# Nanobody substitutions against an ACT domain-containing protein

The target was an ACT domain-containing protein from the unclassified candidate division KSB1, and its sequence may represent a single domain.

Target sequence: MEKVQELFVILEDKPRALGELMKILSNNDVKILSIGVFVDSAKLIVNEPEETKKLLLSHNYAVEIRDVLKVQIDNSPKELAYITERIGHVGINISHAYGTTNARTNQLTLILDVADVKTALSLFS

Starting nanobody (VHH): EVQLVESGGGVVQPGGSLRLSCVASRIDVRRYMMAWYRQTPGNQRDWLATITSDGNINYADSVKGRFTVSRDNAKNTVYLQMNSLRPEDTALYYCRDADRGYWGQGTLVTVSS

Folding the sequences together gives this model.
Amino acid sequence: MEKVQELFVILEDKPRALGELMKILSNNDVKILSIGVFVDSAKLIVNEPEETKKLLLSHNYAVEIRDVLKVQIDNSPKELAYITERIGHVGINISHAYGTTNARTNQLTLILDVADVKTALSLFS
Amino acid sequence: EVQLVESGGGVVQPGGSLRLSCVASRIDVRRYMMAWYRQTPGNQRDWLATITSDGNINYADSVKGRFTVSRDNAKNTVYLQMNSLRPEDTALYYCRDADRGYWGQGTLVTVSS
Repeated sequence: MEKVQELFVILEDKPRALGELMKILSNNDVKILSIGVFVDSAKLIVNEPEETKKLLLSHNYAVEIRDVLKVQIDNSPKELAYITERIGHVGINISHAYGTTNARTNQLTLILDVADVKTALSLFS
Repeated sequence: EVQLVESGGGVVQPGGSLRLSCVASRIDVRRYMMAWYRQTPGNQRDWLATITSDGNINYADSVKGRFTVSRDNAKNTVYLQMNSLRPEDTALYYCRDADRGYWGQGTLVTVSS
């Protein structure tokens, strides 16, 4: 479990909004490590968060860098239940989660948006 | 719980000005991306303006040059100054904590034709 930086980008709920964002990132060789797309936003883990923020600001995107949790665990409901129960037990809300699996390693990688990243991280150090 | 309360809406003539306020409780408006949206009946909410935690400000093209967002940290308040108002600006105006997804109740602005 580690703290990572996430780009939170406001997207208008319009046709081509996501495609235009992806074109800008692609044209500037931004490496996307994780992505979550929602009705009015995109959440990105990228290789160079500060430079990508500057790039998106120059294209008039509303963008913020925020701290989130990256969790890598065995792809097991038991492991996921343990982590989320411990965070919830100390009163830390998980407002958002997205993730992916690696079939070769049977690993689950999650990005968790929690109210108190510092305290949540200390539970598992 | 987080609460956002908009005020300052009302009826104005075309070309007039209004200043909207969004008073926050249980969040610090300095620490989060705060945004303004508006909604007309039967349509989805349209993004208007954002102020980031580090002070970057962005506007939708439809309001750029007419609307100004600002923040008063001592009052935990975000403002939307609206100038050169047009009948198409008639809408319910919302404040949002975009990071956490909280919305206010809205304040109605009516620009009479």

The site comprised target strand residues, including F8, I10, V63, E64 and R66, flanked by loops bearing D40 and N60 to A62, and by helical K53 and L57. Numbering is sequential along each chain, and residues belong to the nanobody unless marked as the target's.

Nothing was measured: all structures and binding effects were computational predictions. Each round altered the reference, meaning the best design so far, and was compared with it.

## Round 1: T50→W, S53→R

According to the structural model, T50→W with S53→R decreased binding. In CDR2, T50 had packed against target I10 and A62, while S53 hydrogen-bonded to target E64. The variant had no reliable pose, perhaps because one or both larger side chains crowded the interface.

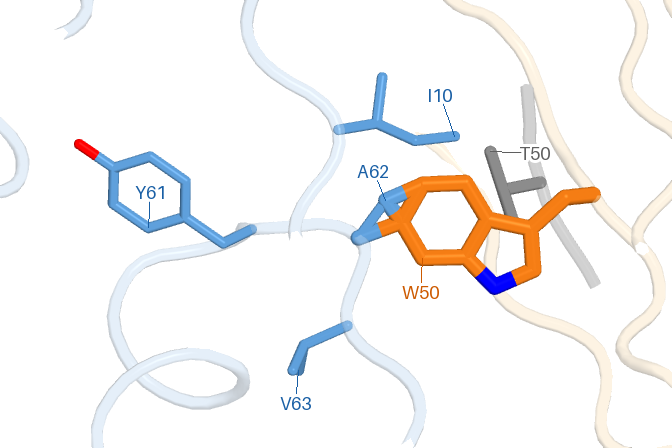
T50→W (old side chain gray, new orange) beside target I10, Y61, A62 and V63 (blue). The close-ups each come from a single predicted structure, whose polar contacts are dashed; some don't hold up in repeat predictions, and the text doesn't count them.

## Round 2: D54→Y, N56→M, R96→I, D99→Y

D54→Y, N56→M, R96→I and D99→Y likely made a looser binder. N56 had touched target L57, and the backbone of D99 had hydrogen-bonded to target R66. Salt bridges from D54 to target K53 and R96 to target D40 became impossible, which may explain why no convincing complex emerged.

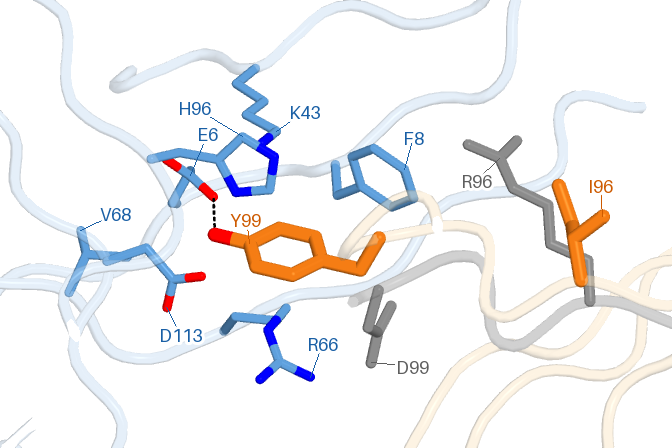
D99→Y and R96→I with target residues including F8, R66 and H96.

## Round 3: S53→G, A98→K

With S53→G and A98→K, the nanobody was predicted to bind worse, and its placement became uncertain. Glycine lacks the hydroxyl that serine offered target E64, while lysine put a long, charged chain where CDR3's A98 had met target F8. Either could have been responsible.

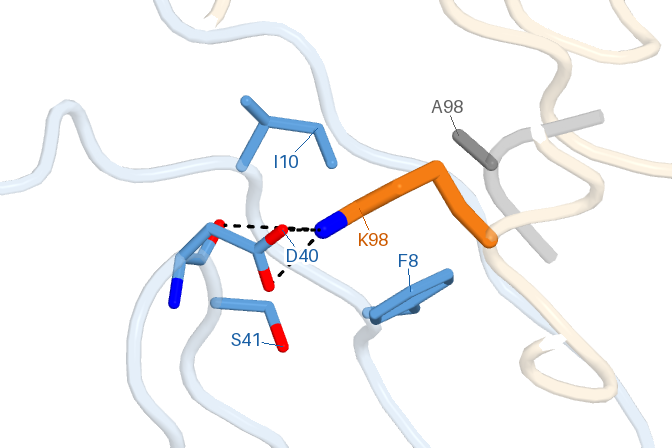
A98→K near target F8, I10 and D40.

## Round 4: N56→D

In the model, N56→D decreased binding. N56 had rested against target L57, and the variant could not be positioned with confidence. A short carboxylate may sit poorly beside leucine, although the contacts did not settle the cause.

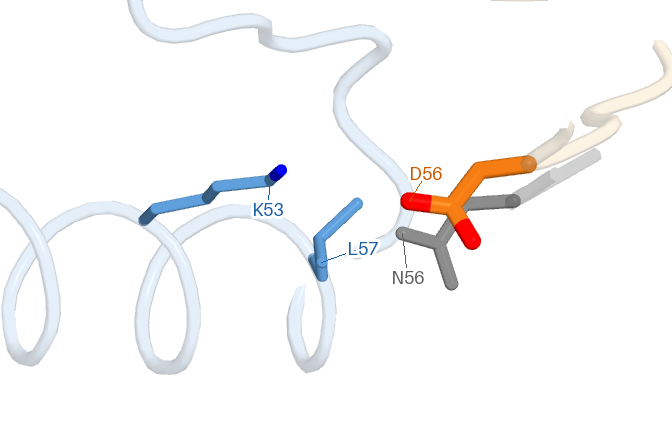
N56→D beside target K53 and L57.

## Round 5: D54→V, D99→T

D54→V with D99→T likely loosened binding, and no dependable pose was found. Valine could not keep the salt bridge to target K53, a plausible cost. D99 had bonded to target R66 through its backbone, so threonine's effect was harder to infer.

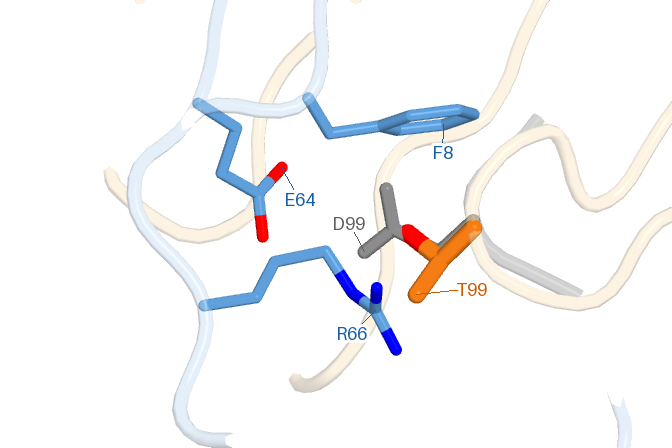
D99→T near target F8, E64 and R66.

## Round 6: D99→I

Given D99→I alone, the nanobody was expected to bind far better. The backbone hydrogen bond to target R66 gave way to packing against target F8 and R66, while A98 eased away from that phenylalanine. Isoleucine probably suited the aromatic ring and the arginine's hydrocarbon stem better than aspartate had. This design became the reference.

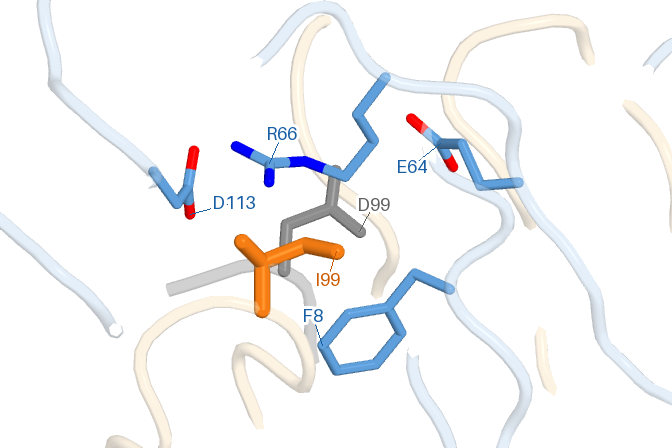
D99→I with target F8, E64 and R66.

## Round 7: A35→Y, I99→Y

The structural model indicated that A35→Y with I99→Y greatly decreased binding. A35, in CDR1, had only grazed target I10, whereas I99 had fitted against target F8 and R66. No credible pose remained, possibly because there was too little room for one or both rings.

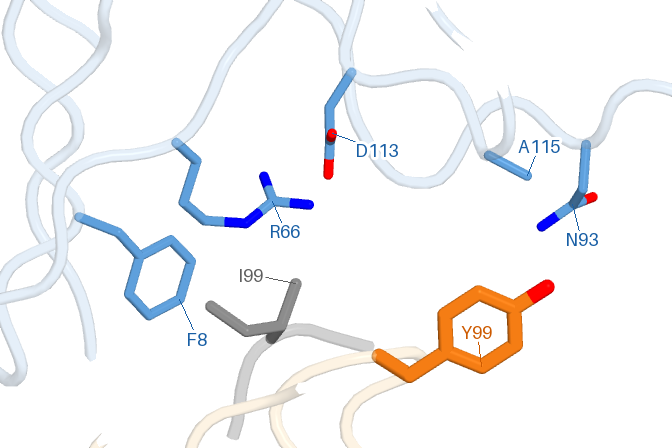
I99→Y, overlaid on the earlier design's pose, near target F8 and R66.

## Round 8: N56→L, I99→T

N56→L and I99→T likely produced a looser binder than the reference. L56 still packed against target L57, but T99 kept only target R66 and lost target F8. N58 also lost its hydrogen bond to the target Y61 backbone. Threonine, smaller and more polar than isoleucine, may have covered the ring too poorly.

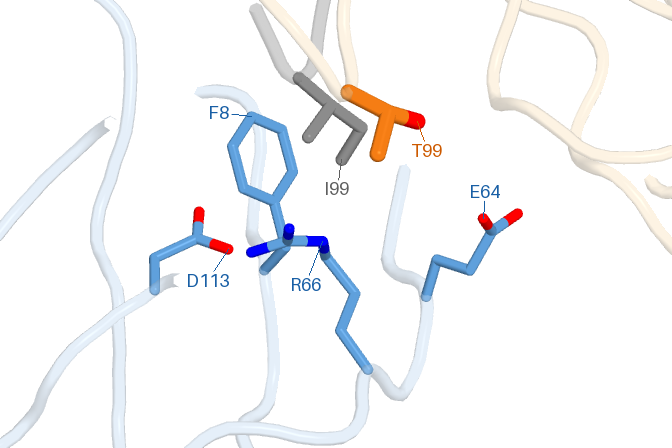
I99→T beside target F8 and R66.

## Round 9: M33→R, T50→S, T52→Y, D54→S

With M33→R, T50→S, T52→Y and D54→S, predicted binding was far worse, and the pose was unresolved. M33, in CDR1, had spanned target F8, I10 and A62 to E64, and placing a charge there was plausibly costly. However, the set also trimmed T50, removed D54's salt bridge and enlarged T52, which had scarcely reached target V63 and E64.

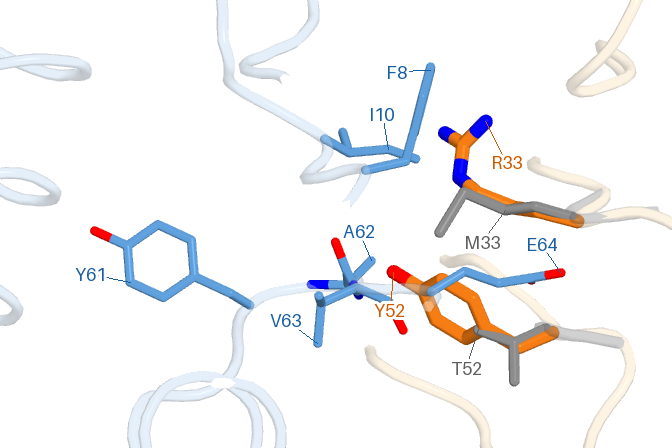
M33→R and T52→Y, overlaid on the earlier design's pose, with target F8, I10 and Y61 to E64.

## Round 10: M33→N

According to the model, M33→N sharply decreased binding, leaving no trustworthy complex. Asparagine is shorter and more polar than methionine, so it probably could not fill the largely nonpolar patch around target F8, I10 and A62.

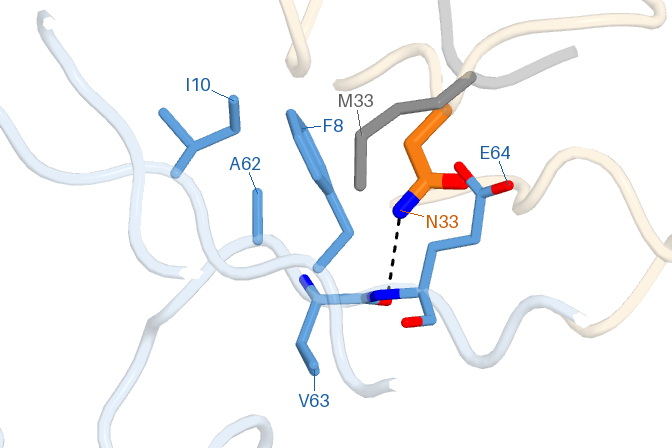
M33→N among target F8, I10 and A62 to E64.

## Round 11: M33→F

M33→F likely made the nanobody a much looser binder, again without a settled pose. Since phenylalanine is also hydrophobic, shape seemed to matter: a rigid ring may not follow the surface from target F8 to E64 as flexible methionine did.

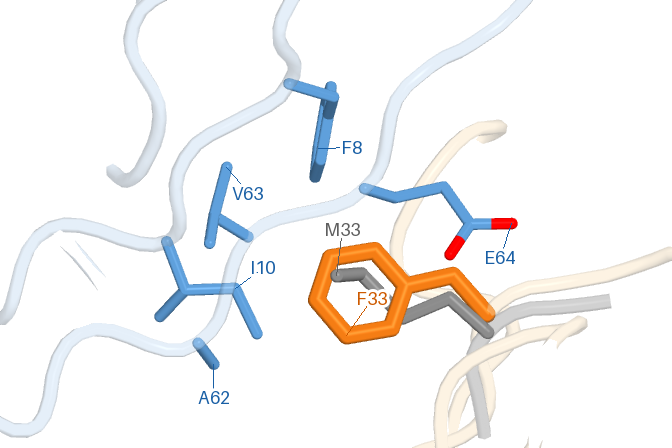
M33→F with target F8, I10 and A62 to E64.

## Round 12: R31→F, M33→V, A98→G, R100→K

Carrying R31→F, M33→V, A98→G and R100→K, the nanobody was predicted to bind far worse and could not be reliably placed. R31 had only brushed target E64, A98 had lightly touched target F8 and I10, and R100 had no lasting contact. Shortening M33 was the likeliest cause, though it was not isolated here.

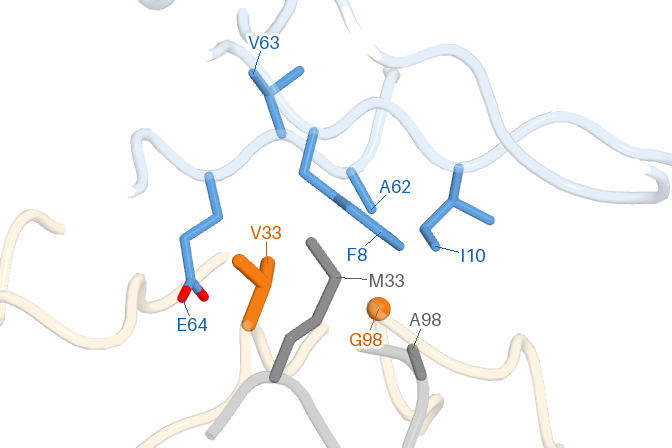
M33→V and A98→G near target F8, I10 and A62 to E64.

## Round 13: N58→S, A98→P

In the structural model, N58→S with A98→P increased binding. S58 preserved asparagine's hydrogen bond to the target Y61 backbone and its packing on target A62. P98 pressed against target F8 and I10, which alanine had hardly reached. Proline may have added nonpolar surface and stiffened CDR3, but neither substitution was tried alone. Both entered the reference.

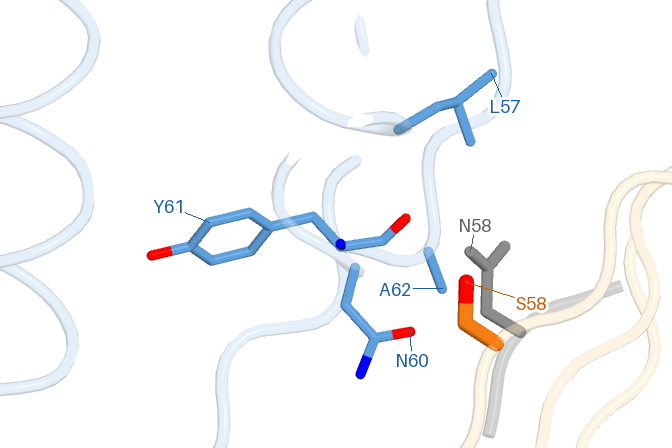
N58→S beside target L57, N60, Y61 and A62.

## Round 14: T50→I, S58→Q, Y59→L, R96→G

T50→I, S58→Q, Y59→L and R96→G likely loosened binding considerably. I50 still met target I10 and A62, while Q58 reached target L57 and bonded to the backbone of target A62 and V63 instead of Y61. L59 lost the backbone hydrogen bond to target N60, and G96 the salt bridge to target D40. W47 gained target A62, but M33 lost target I10, A62 and V63. The losses apparently outweighed the gains.

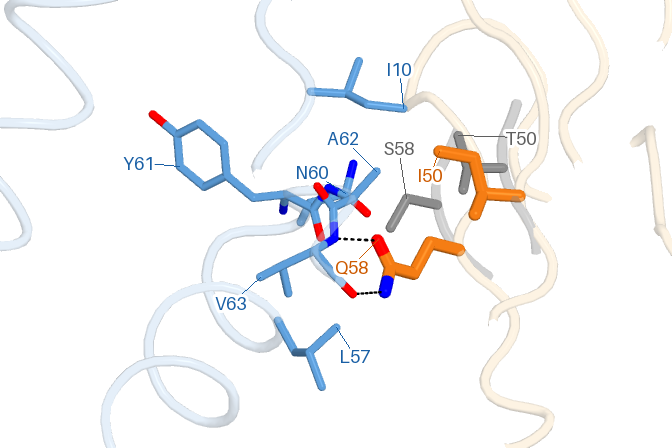
S58→Q and T50→I with target I10, L57 and N60 to V63.

## Round 15: T50→D

With T50→D, the nanobody was expected to bind far worse, and no clear pose was obtained. Threonine had nestled against target I10 and A62, nonpolar neighbours that presumably could not compensate for burying a carboxylate.

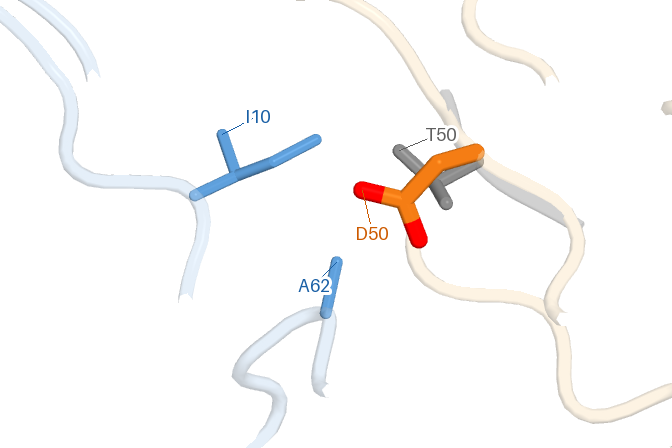
T50→D, overlaid on the earlier design's pose, beside target I10 and A62.

## Round 16: A35→D, T52→W

According to the model, A35→D with T52→W strongly decreased binding, and the arrangement of the complex was uncertain. A35 had just reached target I10, and T52 target V63 and E64. Such light contacts need not mean spare room, and either the charge or the bulk may have disrupted the fit.

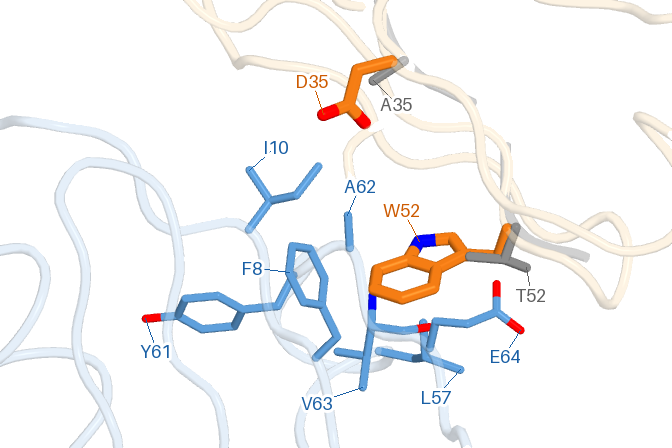
T52→W and A35→D, overlaid on the earlier design's pose, near target I10, V63 and E64.

## Round 17: S58→R

S58→R likely left the binder neither tighter nor looser. Arginine kept serine's contacts, added a hydrogen bond to the target L57 backbone, and packed against target L57, N60 and Y61. The cost of ordering a long side chain may have offset these additions. The reference kept S58.

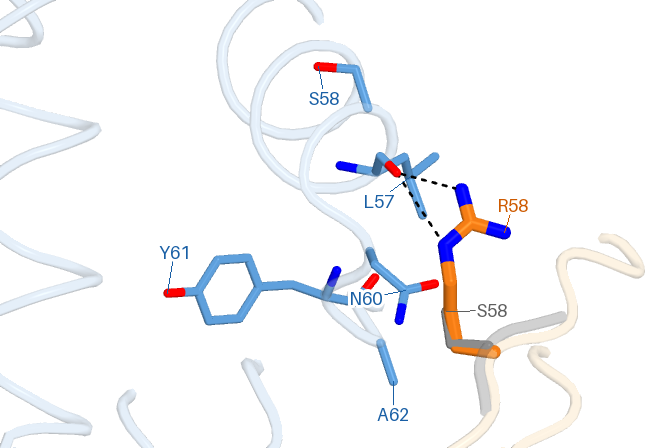
S58→R with target L57, N60, Y61 and A62.

## Round 18: Y32→S, D54→E, N56→E, G101→E

With Y32→S, D54→E, N56→E and G101→E, the nanobody was predicted to bind better. The salt bridge to target K53 moved from position 54 to E56, which still packed against target L57, and E54 lacked D54's close approach to the like-charged target E64. In CDR3, E101 gained a hydrogen bond to target H96. Position 32 made no persistent contact either way.

Glutamate's extra reach might explain the contrast with N56→D, but no single substitution could be credited. All four were kept.

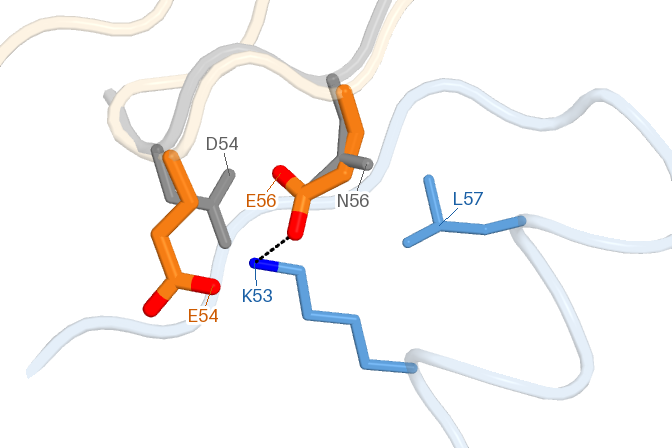
N56→E and D54→E beside target K53 and L57.

## The final design

The best design combined Y32→S, D54→E, N56→E, N58→S, A98→P, D99→I and G101→E. It had a confidently modelled interface and was predicted to bind far better than the starting nanobody.

Final sequence: EVQLVESGGGVVQPGGSLRLSCVASRIDVRRSMMAWYRQTPGNQRDWLATITSEGEISYADSVKGRFTVSRDNAKNTVYLQMNSLRPEDTALYYCRDPIREYWGQGTLVTVSS

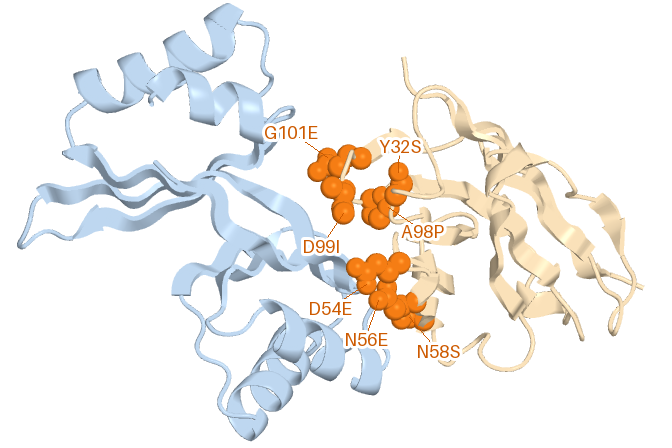
The final complex, with the target pale blue, the nanobody pale orange and side chains that differ from the start as orange spheres.

## What the target wants from a binder

The predictions favored well-fitted nonpolar side chains over target F8, I10 and A62. The clearest cases were flexible methionine at 33 and isoleucine at 99, supported by T50, P98 and the unchanged framework residue W47.

Around this core, the favored design had acidic E56 facing target K53, basic R96 facing target D40, and hydrogen bonds from S53 to target E64, the Y59 backbone to target N60, and E101 to target H96. Evidence for these individual pairings was less direct. Position 58 accepted either serine or arginine, both bonding to the target Y61 backbone.

The predictions argued against asparagine or phenylalanine at 33 and aspartate at 50, 56 or 99. Large aromatics at 35, 50, 52 and 99 also fared poorly, though only in combination with other substitutions.